# Side-chain swaps in a minibinder against a DUF2087 domain

Target, a DUF2087 domain-containing protein from Bacillota: MSTTELYFEIEKFQDSEGRLTLFPAKRRNKIISLFYLATKFEADVIYTEKQINEIIEANHTFQDKWLLRRELINLGLLCRLTDGSEYWLSKEPPLIENLLL

Starting binder, 86 residues: SKEEIIEKNEKIIKKLKRHYRLVEALEKSPIGEQLLEAILMEAGVSEEEAKKLAKDPKIQKKLKEKRERLEKLIEEHAKIVEEASQ

The predicted pose of the binder on its target:
């Protein structure tokens, strides 16, 4: 497959500012959308809960940052301390091939 | 007309910006390789080939070149809109 033939199906769920415009219903699209959202966080940064919420809020349009944060944590892309004081991008994210089965 | 030129170019800019944001994420994010792997697998590429392509330096170079080309195109269309607005 040439790079000129890459199809970015995920783009139909984005606006021109790179924000998610909906949370896809199909599981594979949900996972890809969550990985895309995770690209908005920096490696080796410790975030507060407020900072995480602000980044998620800035990167979607459907006013459901709590859903998106929960999904990021459940998928293993975002990590936190149990008291919620520190959040960080997982250094060992789940293997995508295991998720897409 | 000026209005038609502005509208046409603004629509082009919107499409280019969507591509730009995705390519930027694929190129620069610490998980960009995994995102590219996921996109390739959704498009029907086998697991082994998708992992190989996502790490291929030629592919990484093409992502950078594509992002840079998109940036130039966005600037050119924005200039057309600016000039038509005067």
């Amino acid at each position: 497959m040439s790079t000129t033939e890459l199809y970015f199906e995920i783009e139909k769920f984005q606006d021109s500012e790179g924000r998610l415009t909906l949370f896809p219903a199909k599981r594979r699209n949900k996972i890809i959308s969550l990985f895309y959202l995770a690209t908005k966080f920096e490696a080796d940064v410790i975030y507060t809960e407020k900072q995480i919420n602000e980044i998620i809020e800035a990167n979607h349009t459907f006013q459901d940052k709590w859903l998106l944060r929960r999904e990021l944590i459940n998928l293993g892309l975002l990590c936190r301390l149990t008291d919620g004081s520190e959040y960080w991008l997982s250094k060992e994210p789940p293997l995508i091939e295991n998720l897409l089965l | 007309s000026k209005e038609e030129i502005i509208e046409k170019n603004e629509k082009i800019i919107k499409k280019l910006k969507r591509h730009y944001r995705l390519v930027e994420a694929l190129e620069k994010s610490p998980i960009g390789e995994q995102l590219l792997e996921a996109i390739l697998m959704e498009a029907g590429v086998s697991e082994e080939e998708a992992k190989k392509l996502a790490k291929d330096p030629k592919i990484q170079k093409k992502l950078k070149e594509k992002r840079e080309r998109l940036e130039k195109l966005i600037e050119e269309h924005a200039k057309i809109v600016e000039e038509a607005s005067q």

Binder helix 1 lay along a largely polar target loop, including E11 and D15 to G18. Helix 2 covered a hydrophobic face formed by target I32, F35, Y36 and I96, and helix 3 reached target E97. All structures and outcomes here were computed, and none was measured in a laboratory. Each variant was built on, and compared with, the best design so far, called the template.

## Helix 2 and the polar loop

The first variant was L40A+M41S, in helix 2. L40 had grazed target L6, and M41 had rested on target E97. Predicted binding was greatly reduced. No reliable pose emerged, perhaps because shortening adjacent side chains removed support from the helix.

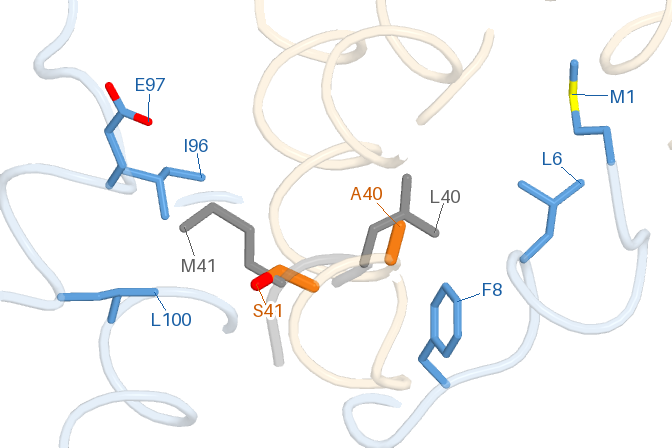
L40A+M41S near target L6, I96 and E97, with old side chains in gray, new ones in orange and target residues in blue. Each close-up shows one of several predicted models, with close polar atoms joined by dashes; the text goes by what most predictions agree on, which may be fewer bonds.

In L22N+K51R+K62Q, the helix 1 leucine had lain against target F8, I10, E11 and Y36. K51 had formed a salt bridge with target E97, while K62, in helix 4, had no lasting contact. This variant ranked far higher and became the template. N22 hydrogen-bonded to target E11 and Q14, R51 kept the bridge, and Q62 skimmed target T3. Binder R18 also gained a salt bridge to target E11. A small amide plausibly suited this polar pocket better than leucine, although no swap was tested alone.

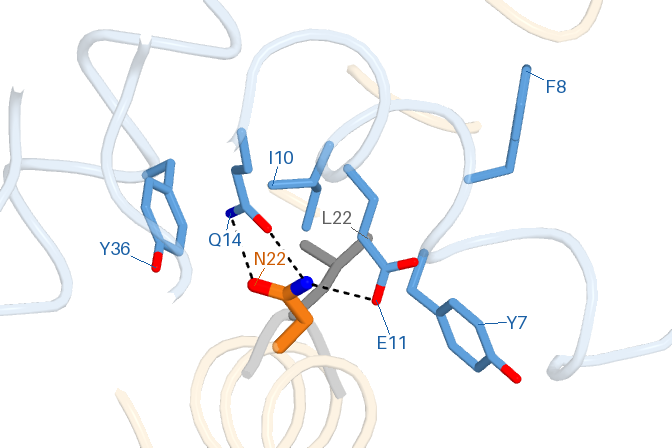
L22N among target F8, I10, E11, Q14 and Y36.

E42K+E47N replaced acids in helices 2 and 3. Binder E42 had contacted target R28 and I32 and bridged to K26, but sat near the like charge of E9. E47 had similarly faced target E97. Computed binding went up, and both swaps were carried forward. K42 formed a salt bridge with target E9 and a hydrogen bond with N29, though it approached positive K12. N47 hydrogen-bonded to target E97. Relieving repulsion there may have helped, whereas position 42 exchanged one mix of attraction and repulsion for another.

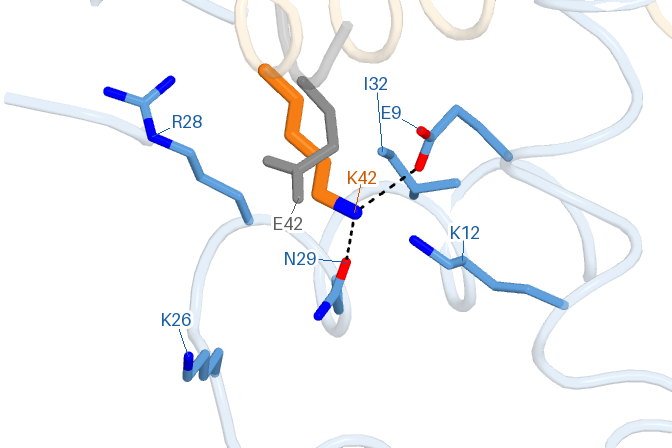
E42K beside target E9, K12, K26, R28, N29 and I32.

K42L+Q62E altered that lysine, with its bonds to target E9 and N29, and the glutamine near target T3. The variant underperformed in silico. L42 still lay on target R28 and I32 but could make no polar bonds, a possible cause of the drop. E62 stayed peripheral, and binder K66 lost contact with target T3.

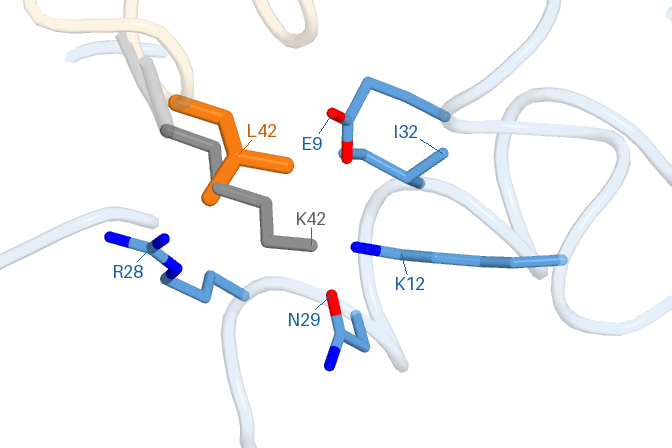
K42L with target E9, R28, N29 and I32.

## Packing across helices 1, 2 and 4

N22R+Q62H+L63F changed the asparagine then hydrogen-bonded to target E11, Q14 and Y36, along with two helix 4 residues that brushed target T3. It ranked much lower. The model found no dependable pose. Arginine may have been too long for the pocket, though the new rings in helix 4 could also have interfered.

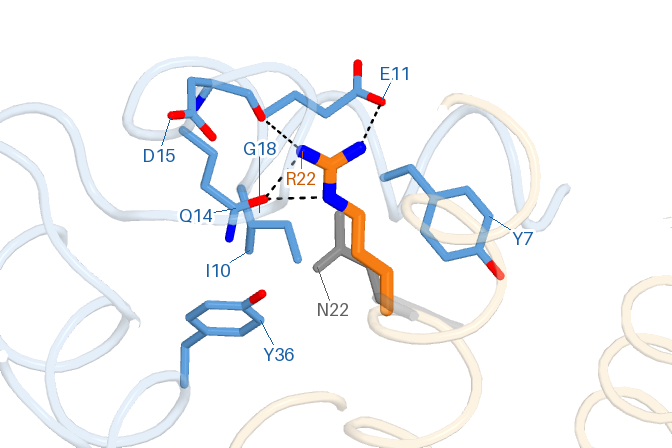
N22R near target I10, E11, Q14 and Y36.

Next came R18A+I31V+I39E. R18 had bonded to target E11 and the D15 backbone. In helix 2, binder I31 had covered target F35, A38, T39 and P93, and I39 had nestled against target L6, E9, I10 and I32. Predicted binding was reduced. A18 merely grazed target S16, and V31 no longer reached target F35 or P93. E39 hydrogen-bonded to the backbone of target E9 but brought like charges together. Lost packing, lost polar bonds and repulsion could each have contributed.

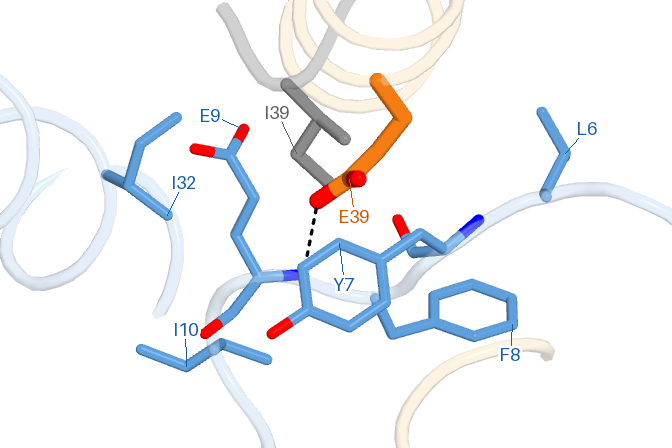
I39E among target L6, F8, E9, I10 and I32.

K14V+Q34F+L53Y touched three helices. K14 had contacted target S16 and bridged to E17, Q34 had lain on target F35, P93 and I96, and L53 had no persistent partner. Predicted binding was essentially unchanged, so the template stayed. V14 lost the bridge, F34 retained target F35 and P93, and Y53 hydrogen-bonded to the backbone of target M1. Gains and losses may have cancelled.

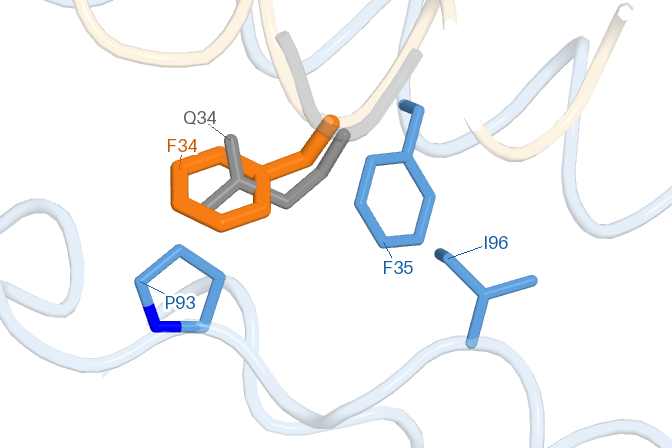
Q34F beside target F35, P93 and I96.

In L35F+L63I, the first leucine had been seated among target I10, I32, F35 and Y36, while the second only brushed target T3. Computed binding fell sharply. No credible pose remained. The likelier cause was a rigid ring crowding the hydrophobic centre, although I63 could have disturbed the binder itself.

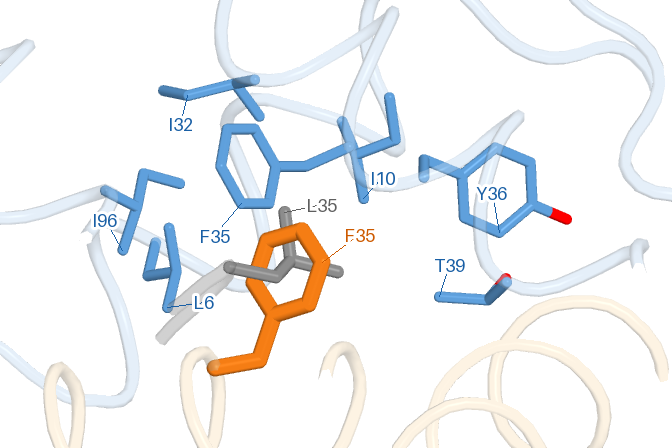
L35F amid target I10, I32, F35 and Y36.

N22Q+A38I+K42W enlarged three side chains. N22 had bonded to target E11, Q14 and Y36, binder A38 had rested on target I96, and K42 had paired with target E9. The variant underperformed badly in silico. Of the hydrogen bonds at position 22, only that to target Q14 survived. I38 added target F35, and W42 spread over target R28, I31, I32 and L100 without the salt bridge. Binder R18 also lost its bonds to target E11 and D15. The extra hydrophobic contact apparently did not offset the disturbed polar network.

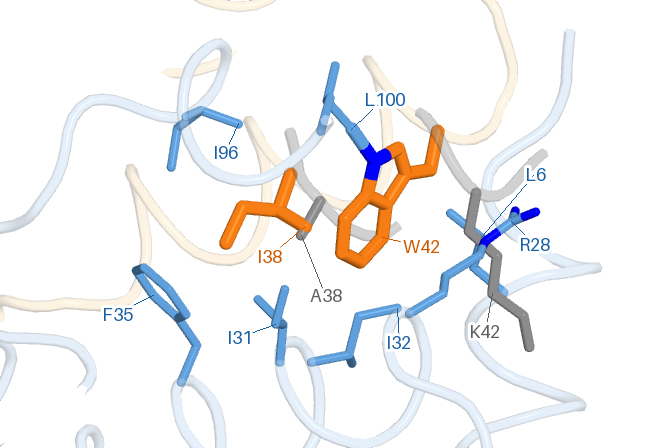
K42W+A38I near target R28, I31, I32, F35, I96 and L100.

## The rim of the site

R18N+L53V replaced the arginine bonded to target E11 and D15, plus a helix 3 leucine with no regular target contact. It ranked about level with the template and was not kept. N18 hydrogen-bonded to target Q14 and the G18 backbone, while V53 remained unengaged. Neutral hydrogen bonds seemed able to stand in for the salt bridge.

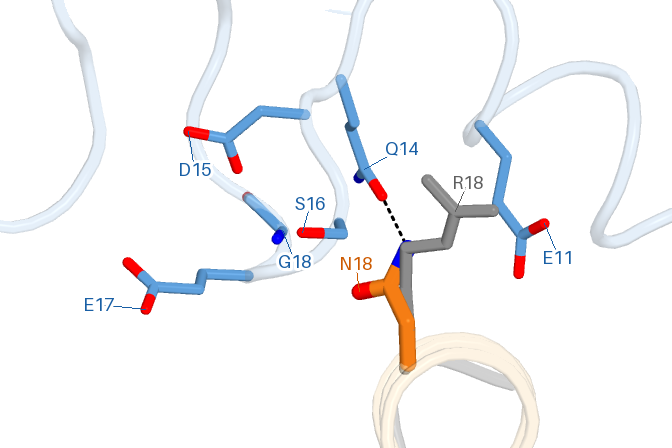
R18N along target E11, Q14, D15 and G18.

S29D+K42E introduced acids at a loop serine touching target T39 and at the lysine paired with target E9. Computed binding held roughly steady, leaving the template in place. D29 had no lasting contact. Binder E42 again sat near the like charge of target E9 but bridged to K12, K26 and R28. This mixed patch appeared to accept either charge, which suggested that E47N had mattered more in the earlier gain.

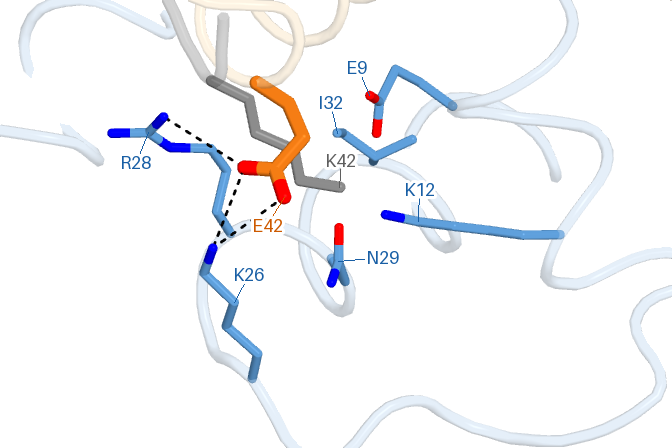
K42E with target E9, K12, K26 and R28.

In H19I+S29T+Q34I, the helix 1 histidine had touched target Y7 and hydrogen-bonded to E11. S29 had met target T39, and Q34 had covered target F35, P93 and I96. Predicted binding was strongly reduced. I19 lost the hydrogen bond and T29 loosened against target T39, but I34 kept the same partners. Binder K14 and R18 lost bonds to the target loop. These modest changes did not explain so large a drop.

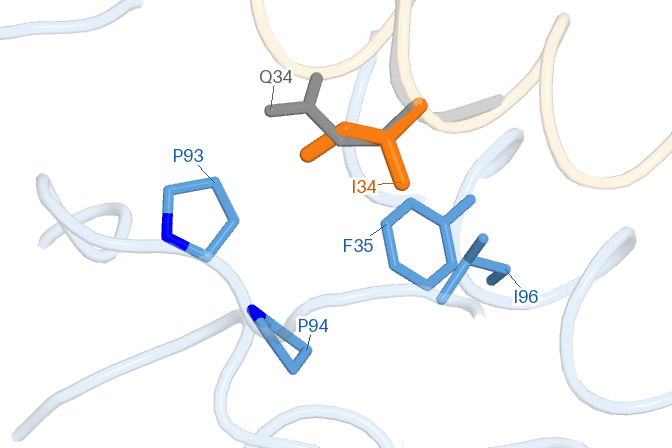
Q34I beside target F35, P93 and I96.

L26M+R51Q changed a helix 1 leucine lying on target L6 and I10, and the arginine bridging to target E97. The ranking hardly moved, and the template was retained. M26 contacted target L6 and Y7, while Q51 only skimmed target E97. That salt bridge was probably dispensable, unless methionine compensated for it.

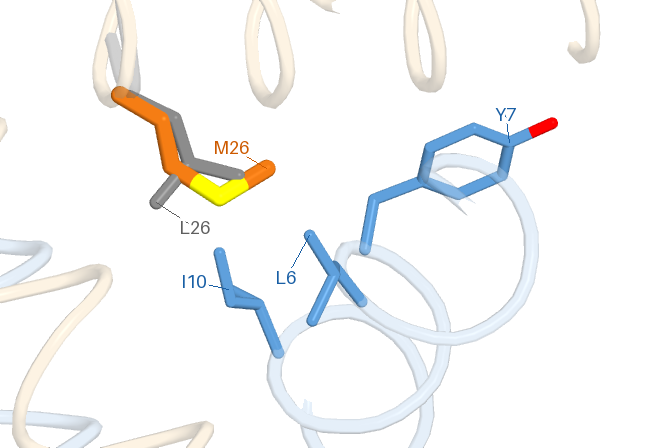
L26M near target L6, Y7 and I10.

## Helix 1 and the hydrophobic face

H19I+R21V+Q62K removed hydrogen bonds from H19 to target E11 and from R21 to the target E17 backbone, and restored lysine near target T3. The variant outperformed the template in silico and replaced it. I19 had no consistent contact, V21 settled on target Y36, and K62 brushed target M1 and T3. Binder R18 lost its salt bridge but paired backbone to backbone with target S16, and Q34 gained a hydrogen bond to the target I96 backbone. Valine against the aromatic ring was a plausible benefit, though it was not isolated. H19I had now appeared in variants with opposite outcomes.

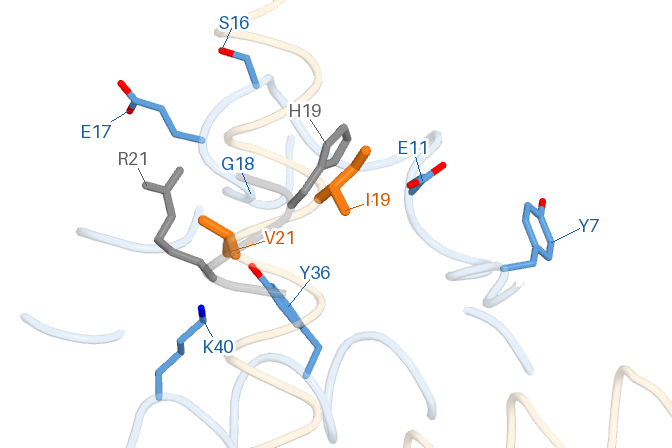
R21V+H19I near target Y7, E11, E17 and Y36.

N22R+Q34K+K66R followed. N22 had touched target F8 and bonded to Q14, Q34 had bonded to the backbone of target P94 and I96, and K66 had rested on target T3. Computed binding went down steeply. No trustworthy pose was found, as with the previous N22R variant. This again suggested limited room at position 22, though lysine at 34 may have contributed.

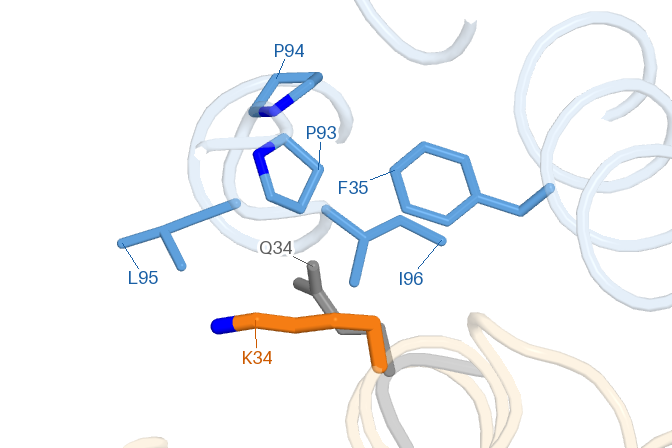
Q34K with target F35 and P93 to I96, the variant laid onto the template's pose.

In R18L+A25H+K62M, the arginine had lain along target S16, the helix 1 alanine had sat against target Y36 and T39, and the lysine had grazed target M1 and T3. The variant ranked far lower. Its placement on the target was uncertain. Histidine may not have fitted the alanine's space, and leucine was arguably a poor match for the polar loop.

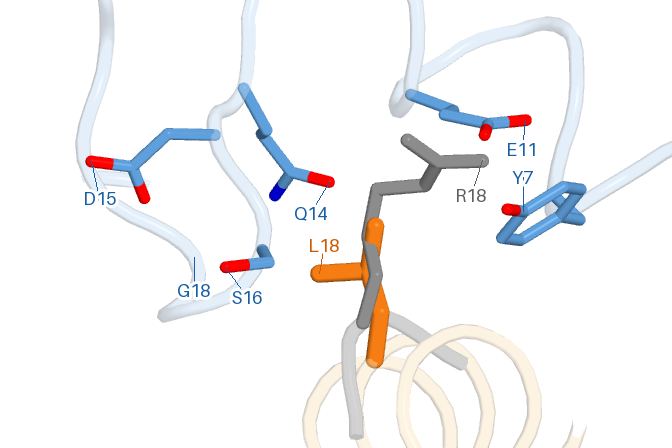
R18L near target E11, Q14, D15 and S16.

A25K+Q34L replaced the same alanine on target Y36 and T39, and the glutamine bonded to the target P94 and I96 backbone. Predicted binding was markedly reduced. The binder adopted a different pose, in which neither new residue held a target contact. A long side chain at 25 may have prevented close approach, and leucine could not reproduce the amide's hydrogen bonds.

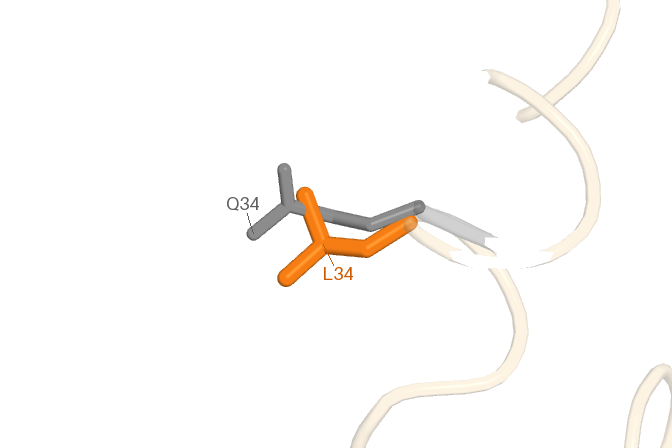
Q34L, with the template laid onto the variant's pose.

R18L+L35V changed the arginine along target S16 and the leucine set among target I32, F35 and Y36. Computed binding went down by a wide margin. L18 touched target E11 and Q14 without the backbone pairing to S16. V35 reached only target F35, and binder V21 lost target Y36. An underfilled hydrophobic centre and a weaker hold on the loop were both likely causes.

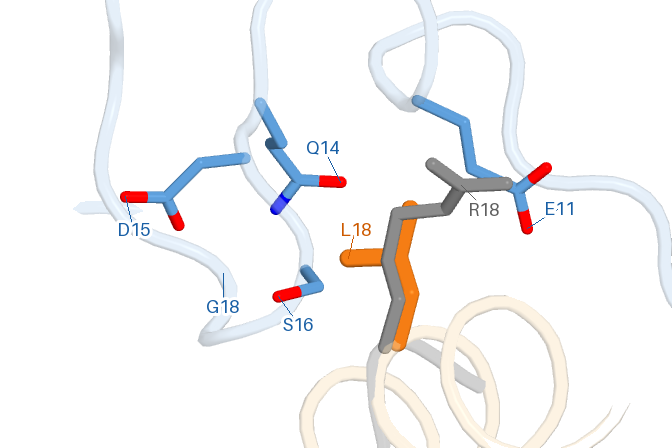
R18L along target E11, Q14, D15 and S16.

## What the target favors

The best design carried H19I+R21V+L22N+E42K+E47N+K51R. It ranked far higher than the start and had a confidently predicted interface.

Final binder: SKEEIIEKNEKIIKKLKRIYVNVEALEKSPIGEQLLEAILMKAGVSNEEARKLAKDPKIQKKLKEKRERLEKLIEEHAKIVEEASQ

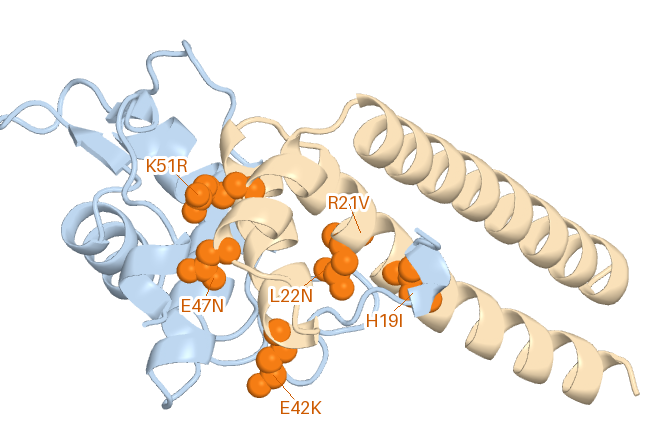
The final complex, with the target in pale blue, the binder in pale orange and side chains that differ from the start as orange spheres.

Because swaps came in groups, the preferences at single positions are inferences. The predictions favor a closely fitted hydrophobic centre: binder L35 on target I32, F35 and Y36, flanked by binder I31 and I39, with V21 and a small A25 against target Y36. Variants with a larger or smaller residue at 35, or a larger one at 25, all ranked far lower.

Around that centre, they favor a short amide at binder position 22 to bond with target Q14, and arginine or asparagine at 18 along the target loop. Glutamine at 34 could bond to the target backbone near I96, although phenylalanine was tolerated in an earlier template. Position 42 accepted either charge, and a neutral residue at 47 appeared preferable to an acid facing target E97.

The predictions argue against longer side chains at 22, hydrophobic ones at 18 or 42, an acid at 39 beside target E9, and trimming L40 and M41 together.